# Editing a nanobody against a bacterial DUF1330 protein

The nanobody covered a mixed surface of helices, strands and loops on its target, a bacterial DUF1330 domain-containing protein. Aromatic and other nonpolar side chains lay there among arginines, glutamates and exposed backbone groups.

Target sequence: MSAYVVMIRERTLDQAEMTQYAKLATLAREGHEITPLVRYGALEVLEGANVEGCLIHQFPTTKDAQNWYHSAKYQEAVKHRHKGAKYSVLIVEGVEG

Starting nanobody: QVQLVESGGGVVQPGRSLRLSCAASGFTSSTNRMGWYRQAPGKQRELVASIFIKTSLTNYADSVKGRFTISRDNSKNTMYLQMNSLKPEDTAVYYCATEEIPDDLFGTYKHWGQGTQVTVSS

Folding the sequences together gives this model.
């Protein structure tokens, strides 16, 4: 079953750190099968707290998503995202196709 | 390259109105939205209002809902922030900004204007 990484950016704290994150996270995609489904497209908050943006990437399996997140390259990139913004990030399993 | 120039700031009494303008140029296919941010002394810069370029969907901070209105004039490539019923807590430097989503980068990037001061005092 496909898995989905959902990243919700609540607030940007330090744009220079987010710029560094973007560069390193782009490099961390090498060797992983990642299908972008939503990349910070136009959004409307219908209920709940405001958020700035949403990214959704599809992976072949939950294990593939975990391998990407825990990879050495991504874990280096994520240090900058933690300094640069407040996010909620989760892996969620999709339905049977 | 994106260039943003704010105008319309000033000193006003509480309860009055101001209209900020942001003259914009250099948008690309990666330009996703425009917005107004503000930064008061000793505080972090916060989003006040934004508008998505393609859909015209708008978002507002709770503290300004019902008092502030963001709009665009596509023919002049200008964004506006109408600020009504101004309060002393609205005192800040107001920045026009864009958000870019380049296809070749993971994440987003912002361009900022120089800022315009709004002071609300009795």
């Amino acid at each position: 079953m496909s898995a989905y990484v959902v990243m919700i950016r609540e607030r940007t704290l330090d744009q220079a750190e987010m710029t560094q994150y973007a560069k390193l996270a782009t490099l961390a995609r090498e060797g992983h099968e990642i299908t972008p489904l939503v990349r910070y497209g136009a959004l409307e908050v219908l209920e709940g707290a405001n958020v700035e943006g949403c990214l959704i990437h599809q992976f072949p399996t939950t294990k593939d998503a975990q391998n990407w997140y825990h990879s050495a390259k991504y874990q280096e990139a994520v240090k900058h995202r933690h300094k640069g913004a407040k996010y909620s990030v989760l892996i969620v399993e999709g339905v049977e196709g | 390259q994106v260039q943003l120039v704010e105008s319309g700031g000033g000193v006003v009494q509480p309860g009055r109105s101001l209209r900020l303008s942001c003259a914009a140029s250099g948008f690309t296919s990666s330009t996703n939205r425009m917005g107004w941010y503000r930064q008061a002394p000793g505080k972090q810069r916060e989003l006040v209002a934004s508008i998505f370029i393609k859909t015209s969907l708008t978002n507002y901070a709770d503290s300004v809902k019902g008092r502030f209105t963001i709009s665009r004039d596509n023919s002049k490539n200008t964004m506006y922030l109408q600020m009504n019923s101004l309060k002393p807590e609205d005192t800040a430097v107001y920045y026009c900004a864009t958000e870019e989503i380049p296809d070749d980068l993971f994440g987003t990037y912002k361009h900022w204007g120089q800022g315009t001061q709004v002071t609300v005092s009795s």

None of these nanobodies was made or assayed, so all structures and outcomes are predictions. Residues are numbered sequentially along each chain, without an antibody numbering scheme. Every edit was to the binder, and each variant was compared with its parent, the best design up to that point.

1. Leu57 to Ile in CDR2, with Ile101 to Val and Thr108 to Phe in CDR3, ranked far better and became the parent. Thr108 had hydrogen-bonded to target Arg9 and touched Tyr40. Phe108 lay against target Arg9, Thr12, Met18 and Tyr40, with a backbone hydrogen bond to Gln15. Ile57 still met target Glu44, while Val101 kept target Tyr40 but lost Arg39. The ring's broader packing may have helped, though its effect was not isolated.

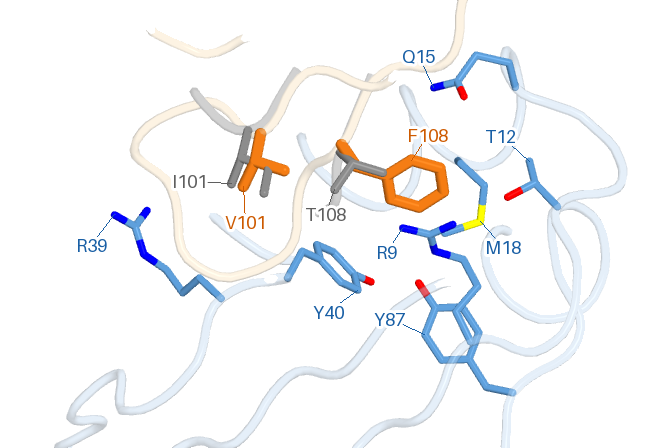
Thr108 to Phe and Ile101 to Val near target Arg9, Met18 and Tyr40, with old side chains gray, new ones orange and target residues blue. Throughout, dashed lines are the polar contacts of just the one model drawn; the text counts only contacts that most of the models share.

2. Phe52 to Arg, Asn59 to His and Phe108 to Ile lowered predicted affinity sharply. The edits removed the Phe108 ring, Phe52's packing against target Ala42 and Leu43, and the Asn59 amide that bonded to the backbone of target Leu43 and Val45. The variant could not be placed reliably, leaving its contacts unknown.

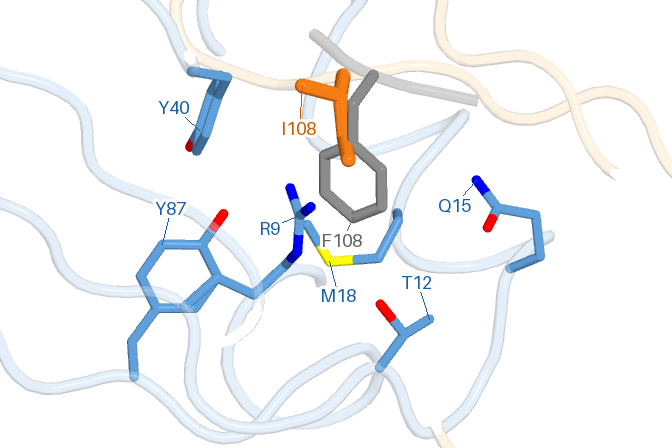
Phe108 to Ile, with target Arg9, Met18 and Tyr40.

3. With Asn32 to Met in CDR1 and Asn59 to Trp in CDR2, the design ranked worse. Met32 only grazed target Tyr40, whose backbone Asn32 had hydrogen-bonded. Trp59 exchanged its predecessor's bonds for packing and a hydrogen bond with target Asn50. Small amides may suit these exposed stretches of backbone better.

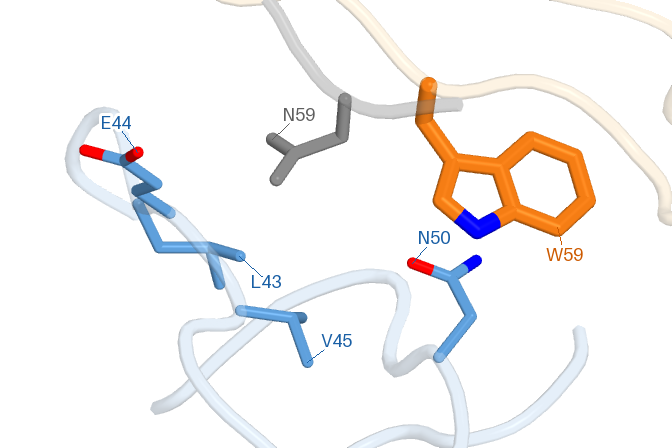
Asn59 to Trp beside target Leu43, Val45 and Asn50.

4. Phe108 to Ser and Lys110 to Tyr gave lower predicted affinity. Ser108 hydrogen-bonded to target Arg9 but supplied none of the ring's packing. Further along CDR3, Tyr110 replaced lysine's salt bridge to target Glu52 with a hydrogen bond. The lost packing was a plausible cause.

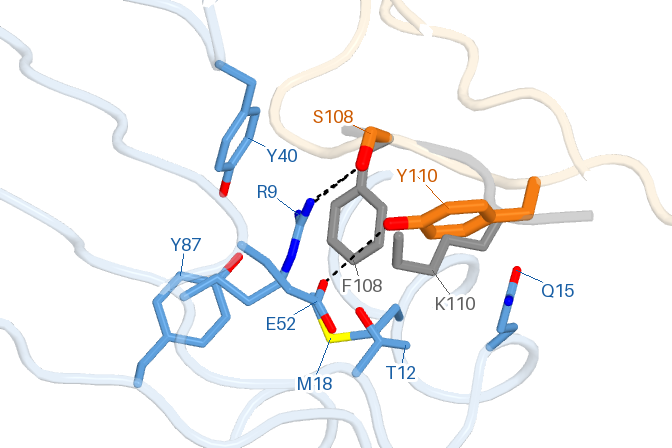
Phe108 to Ser and Lys110 to Tyr near target Arg9 and Glu52.

5. Phe108 to Thr and Lys110 to Leu ranked about the same, so the parent stayed. Thr108 bonded to target Arg9 but lost Thr12 and Met18. Leu110 rested against target Thr12 and Gln15, giving up the salt bridge but removing a positive charge near Arg9. Relief of that repulsion may have offset losing the ring.

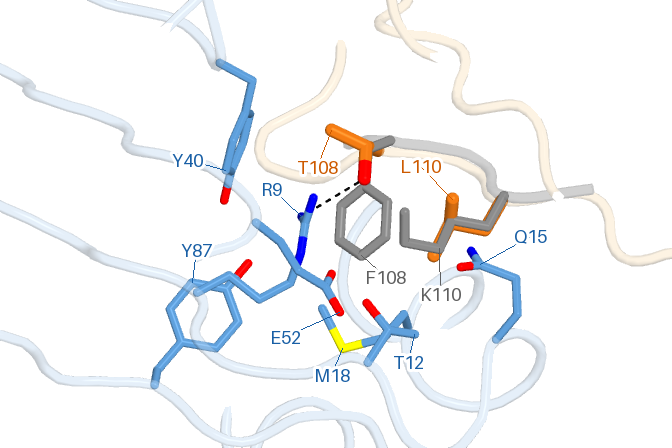
Phe108 to Thr and Lys110 to Leu near target Arg9, Thr12 and Gln15.

6. Predicted affinity was much lower after Phe52 to Leu, Asp103 to Gly and Leu105 to Ile. Leu52 lost target Leu43, and Gly103 lost a salt bridge to target Arg39. In CDR3, Leu105 had nestled against target Arg29, Ile34, Pro36 and His57, whereas isoleucine, which branches nearer the backbone, only skimmed the surface. Any of these losses could have mattered.

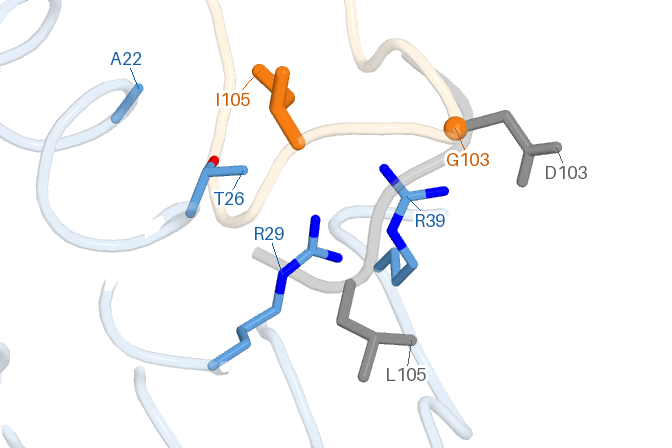
Leu105 to Ile and Asp103 to Gly near target Arg29 and Arg39, with the old binder laid onto the new pose.

7. Phe52 to Lys, Asn59 to Val and Phe106 to Ile ranked far worse. In the parent, Phe106 of CDR3 sat among target Met7, Tyr21, Ala25, His57 and Trp68, a largely nonpolar setting suited to a ring. No dependable pose emerged to show what the replacements did.

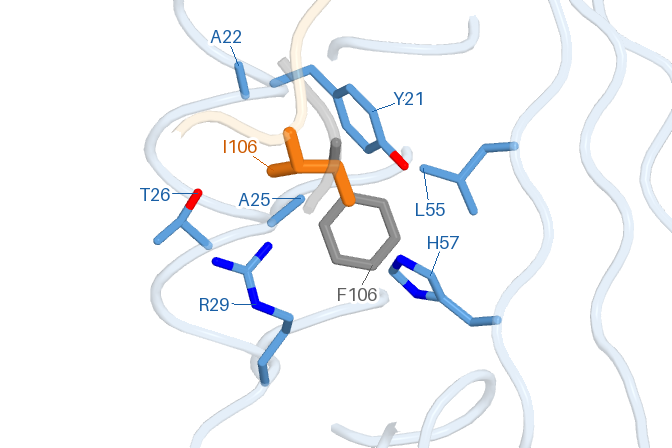
Phe106 to Ile, with target Tyr21, Ala25 and His57.

8. Thr55 to Ala, Asp104 to Ser and Leu105 to Trp left predicted affinity about level and were not kept. Ala55 loosened contact with target Ala42. Ser104 preserved a backbone hydrogen bond to target Arg39, which needs no particular side chain, and Trp105 still covered target Arg29, Ile34 and Pro36. That patch apparently had room for a larger hydrophobe.

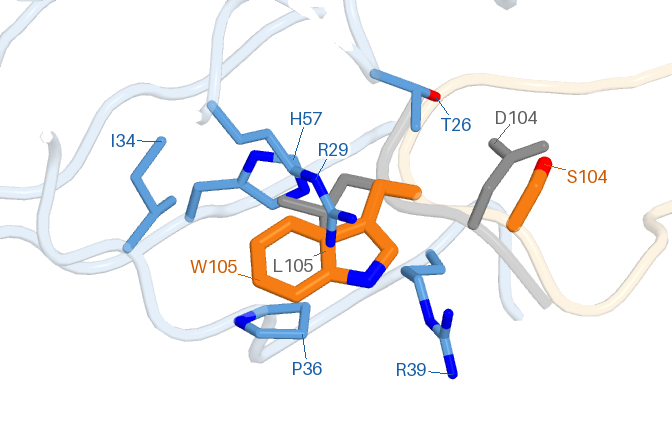
Leu105 to Trp and Asp104 to Ser near target Arg29, Ile34 and Arg39.

9. The variant with Phe52 to Lys, Asp104 to Gln and Phe106 to Arg ranked far worse. Its placement was too uncertain to assign contacts. Putting positive charges where both rings had met mostly nonpolar surface was probably costly.

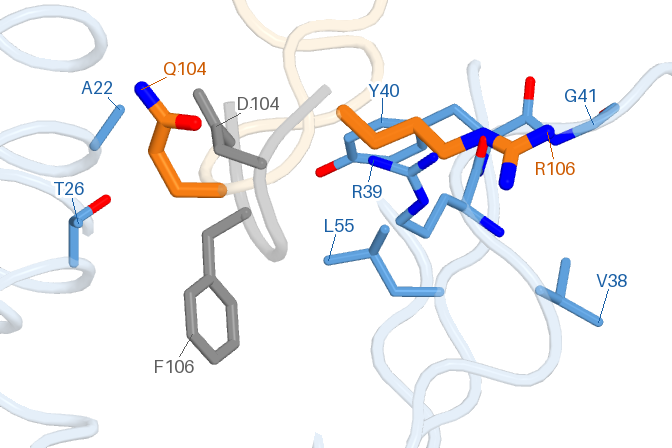
Phe106 to Arg and Asp104 to Gln near target Arg39 and Leu55, with the variant laid onto the parent's pose.

10. Phe52 to Val and Lys110 to Trp lowered predicted affinity. Val52 reached target Ala42 but, like leucine earlier, missed Leu43. Trp110 added a hydrogen bond to target Thr12 while losing the Glu52 salt bridge. The shorter reach at binder position 52 offered one explanation, although either edit could have been responsible.

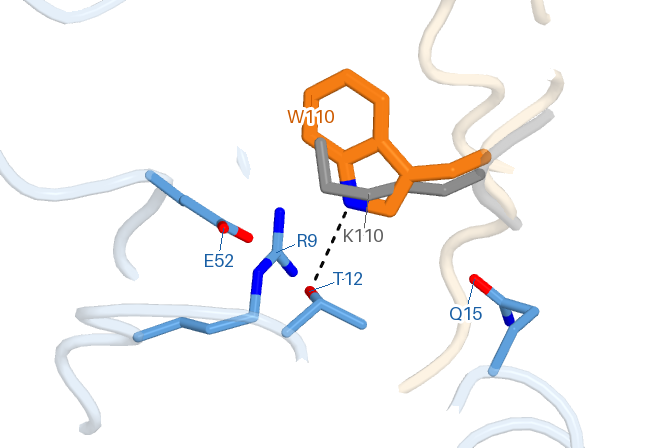
Lys110 to Trp beside target Thr12, Gln15 and Glu52.

11. Together, Asp103 to Gln, Gly107 to Trp and Phe108 to Trp ranked worse. Trp107 added packing against target Thr19, Ala22 and Lys23, and Trp108 kept phenylalanine's packing partners while hydrogen-bonding to target Tyr87. Gln103, however, lost the salt bridge to target Arg39. That loss, or crowding within the loop, may have outweighed the gains.

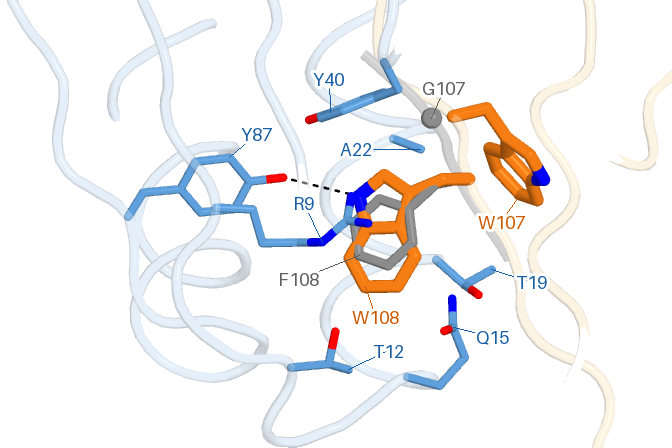
Phe108 to Trp and Gly107 to Trp near target Thr19, Ala22 and Tyr87.

12. Phe108 to Ser and Tyr109 to Ile brought much lower predicted affinity. Ser108 bonded to target Arg9 and touched Tyr40 but lost Thr12 and Met18. Ile109 scarcely reached target Thr19, where tyrosine had rested. Removing neighboring rings probably left too little packing against this helix.

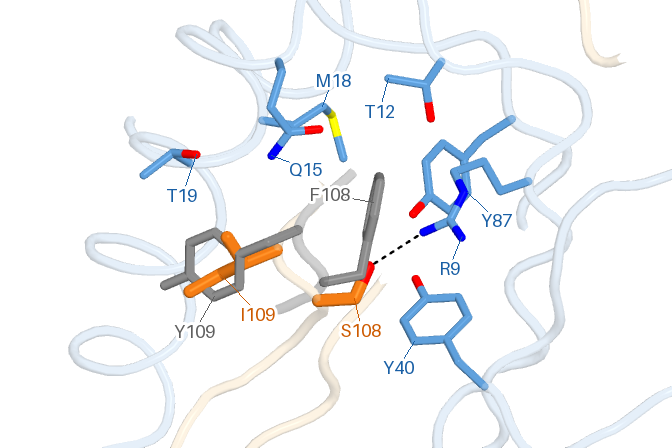
Phe108 to Ser and Tyr109 to Ile near target Met18, Thr19 and Tyr40.

13. Asn32 to Tyr and Lys110 to Ile left the ranking essentially unchanged, and the parent was retained. Tyr32 lost the hydrogen bond to target Tyr40 and found no stable partner. Ile110 kept target Thr12 and Gln15, shedding both the Glu52 salt bridge and the charge near Arg9. A loss and a gain may have cancelled.

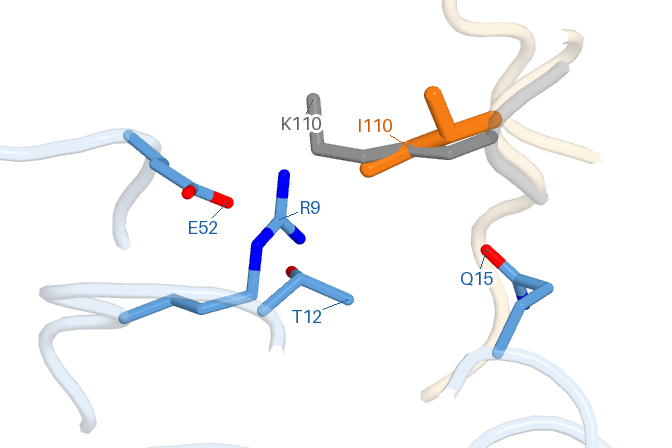
Lys110 to Ile beside target Arg9, Thr12 and Glu52.

14. Asp103 to Gly, Phe106 to Trp and Gly107 to Tyr ranked far worse. Gly103 held target Arg39 through a backbone hydrogen bond in place of the salt bridge, and Tyr107 leaned on target Ala22. Trp106 left target Met7, Tyr21 and Ala25 and reached Arg29 and Ile34, which binder Leu105 lost. The larger ring may have displaced its neighbor.

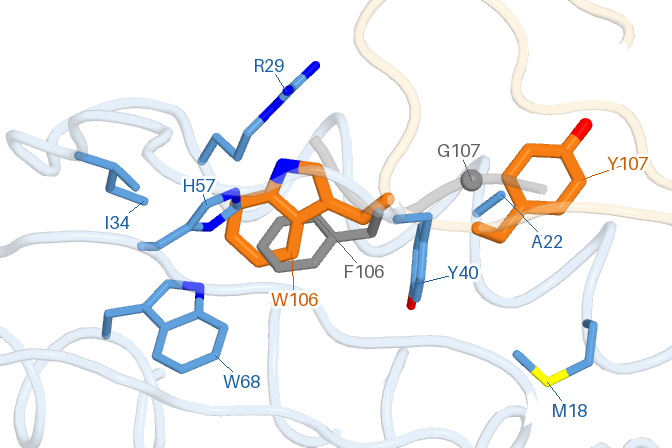
Phe106 to Trp and Gly107 to Tyr near target Ala22, Arg29 and Ile34.

15. Thr31 to Ile and Lys110 to Ile gave higher predicted affinity, and both were carried forward. Ile110 again lay against target Thr12 without a charge near Arg9, and binder Tyr37 gained a hydrogen bond to target Glu52. Reduced repulsion was a plausible benefit. Neither residue at CDR1 position 31 made steady contact, so the contacts could not explain any contribution there.

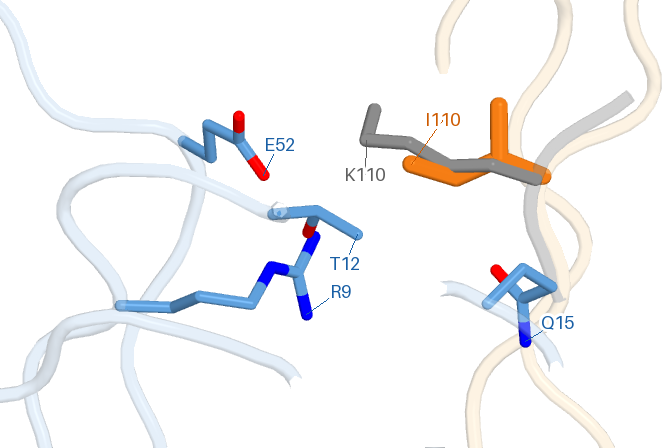
Lys110 to Ile, with target Arg9, Thr12, Gln15 and Glu52.

16. Gly107 to Asp and Phe108 to Arg ranked far worse than the new parent. Where glycine had made little contact, Asp107 met target Tyr21, Ala22 and Tyr40. Arg108 hydrogen-bonded to target Thr12 but lost Met18 and brought positive charge beside Arg9. Repulsion and partial burial of the aspartate could both have hurt.

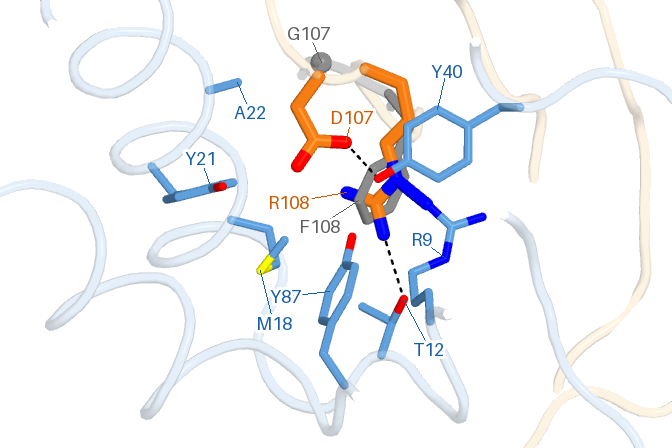
Phe108 to Arg and Gly107 to Asp near target Arg9, Tyr21 and Tyr40.

17. After Asn32 to Tyr and Phe108 to Ser, predicted affinity was far lower. This time Tyr32 kept the bond to the backbone of target Tyr40. Ser108 again lost target Thr12 and Met18, and binder Asp103 lost its salt bridge, suggesting a wider loosening of CDR3.

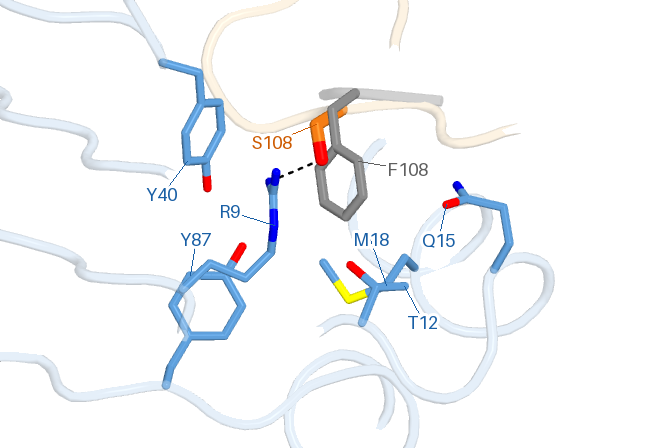
Phe108 to Ser beside target Arg9, Met18 and Tyr40.

18. Pro102 to Tyr and Ile110 to Tyr ranked better and were kept. Tyr110 traded packing against target Thr12 for hydrogen bonds to Arg9 and Glu52, as a neutral hydroxyl can partner either charge. Tyr102, like proline, only brushed target Arg39. The new bonds may explain the gain, though removing proline could also have altered the loop.

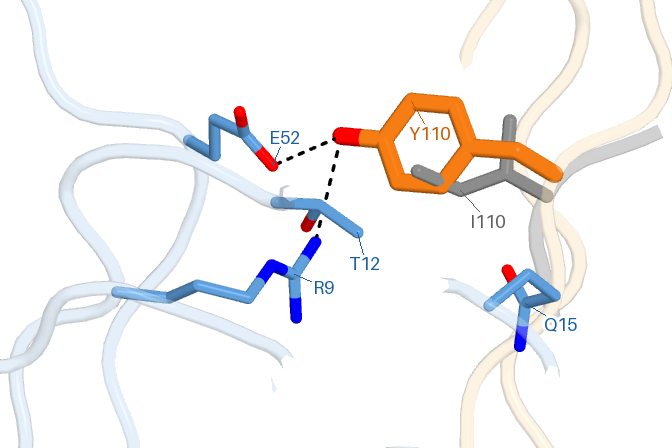
Ile110 to Tyr beside target Arg9, Gln15 and Glu52.

Variant 18 was the best design overall and ranked far better than the start, with a confidently predicted interface. It carried Thr31 to Ile, Leu57 to Ile, Ile101 to Val, Pro102 to Tyr, Thr108 to Phe and Lys110 to Tyr.

Final nanobody: QVQLVESGGGVVQPGRSLRLSCAASGFTSSINRMGWYRQAPGKQRELVASIFIKTSITNYADSVKGRFTISRDNSKNTMYLQMNSLKPEDTAVYYCATEEVYDDLFGFYYHWGQGTQVTVSS

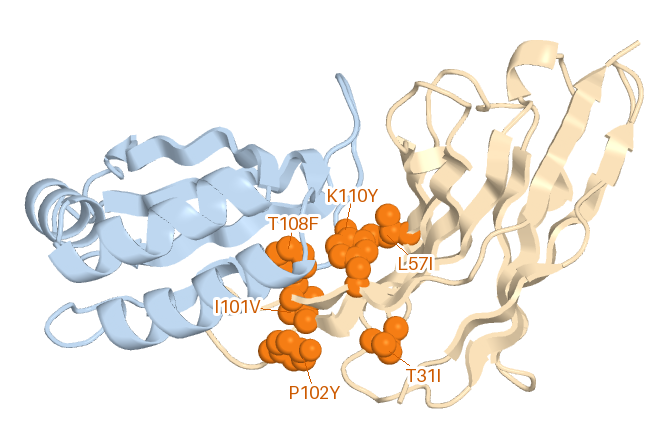
The final complex, with the target pale blue, the binder pale orange and side chains that differ from the start as orange spheres.

Because edits always came in groups, preferences at single positions remain inferences. The predictions favored an interface carried by a hydrophobic CDR3: leucine, or possibly tryptophan, at 105 against target Ile34 and Pro36, phenylalanine at 106 against target Tyr21 and Trp68, and phenylalanine at 108 against target Met18 and Tyr40. Around these, they favored aspartate at 103 for target Arg39 and an uncharged residue at 110, with tyrosine able to bridge target Arg9 and Glu52. Outside CDR3, they favored keeping binder Phe52 over target Ala42 and Leu43, and binder Asn32 and Asn59 for bonds to the target backbone.

The predictions generally disfavored positive side chains at 108 or 110, serine at 108, smaller or charged replacements at 52 and 106, and combinations that replaced binder Gly107 or enlarged the rings beside it, even when those added contacts.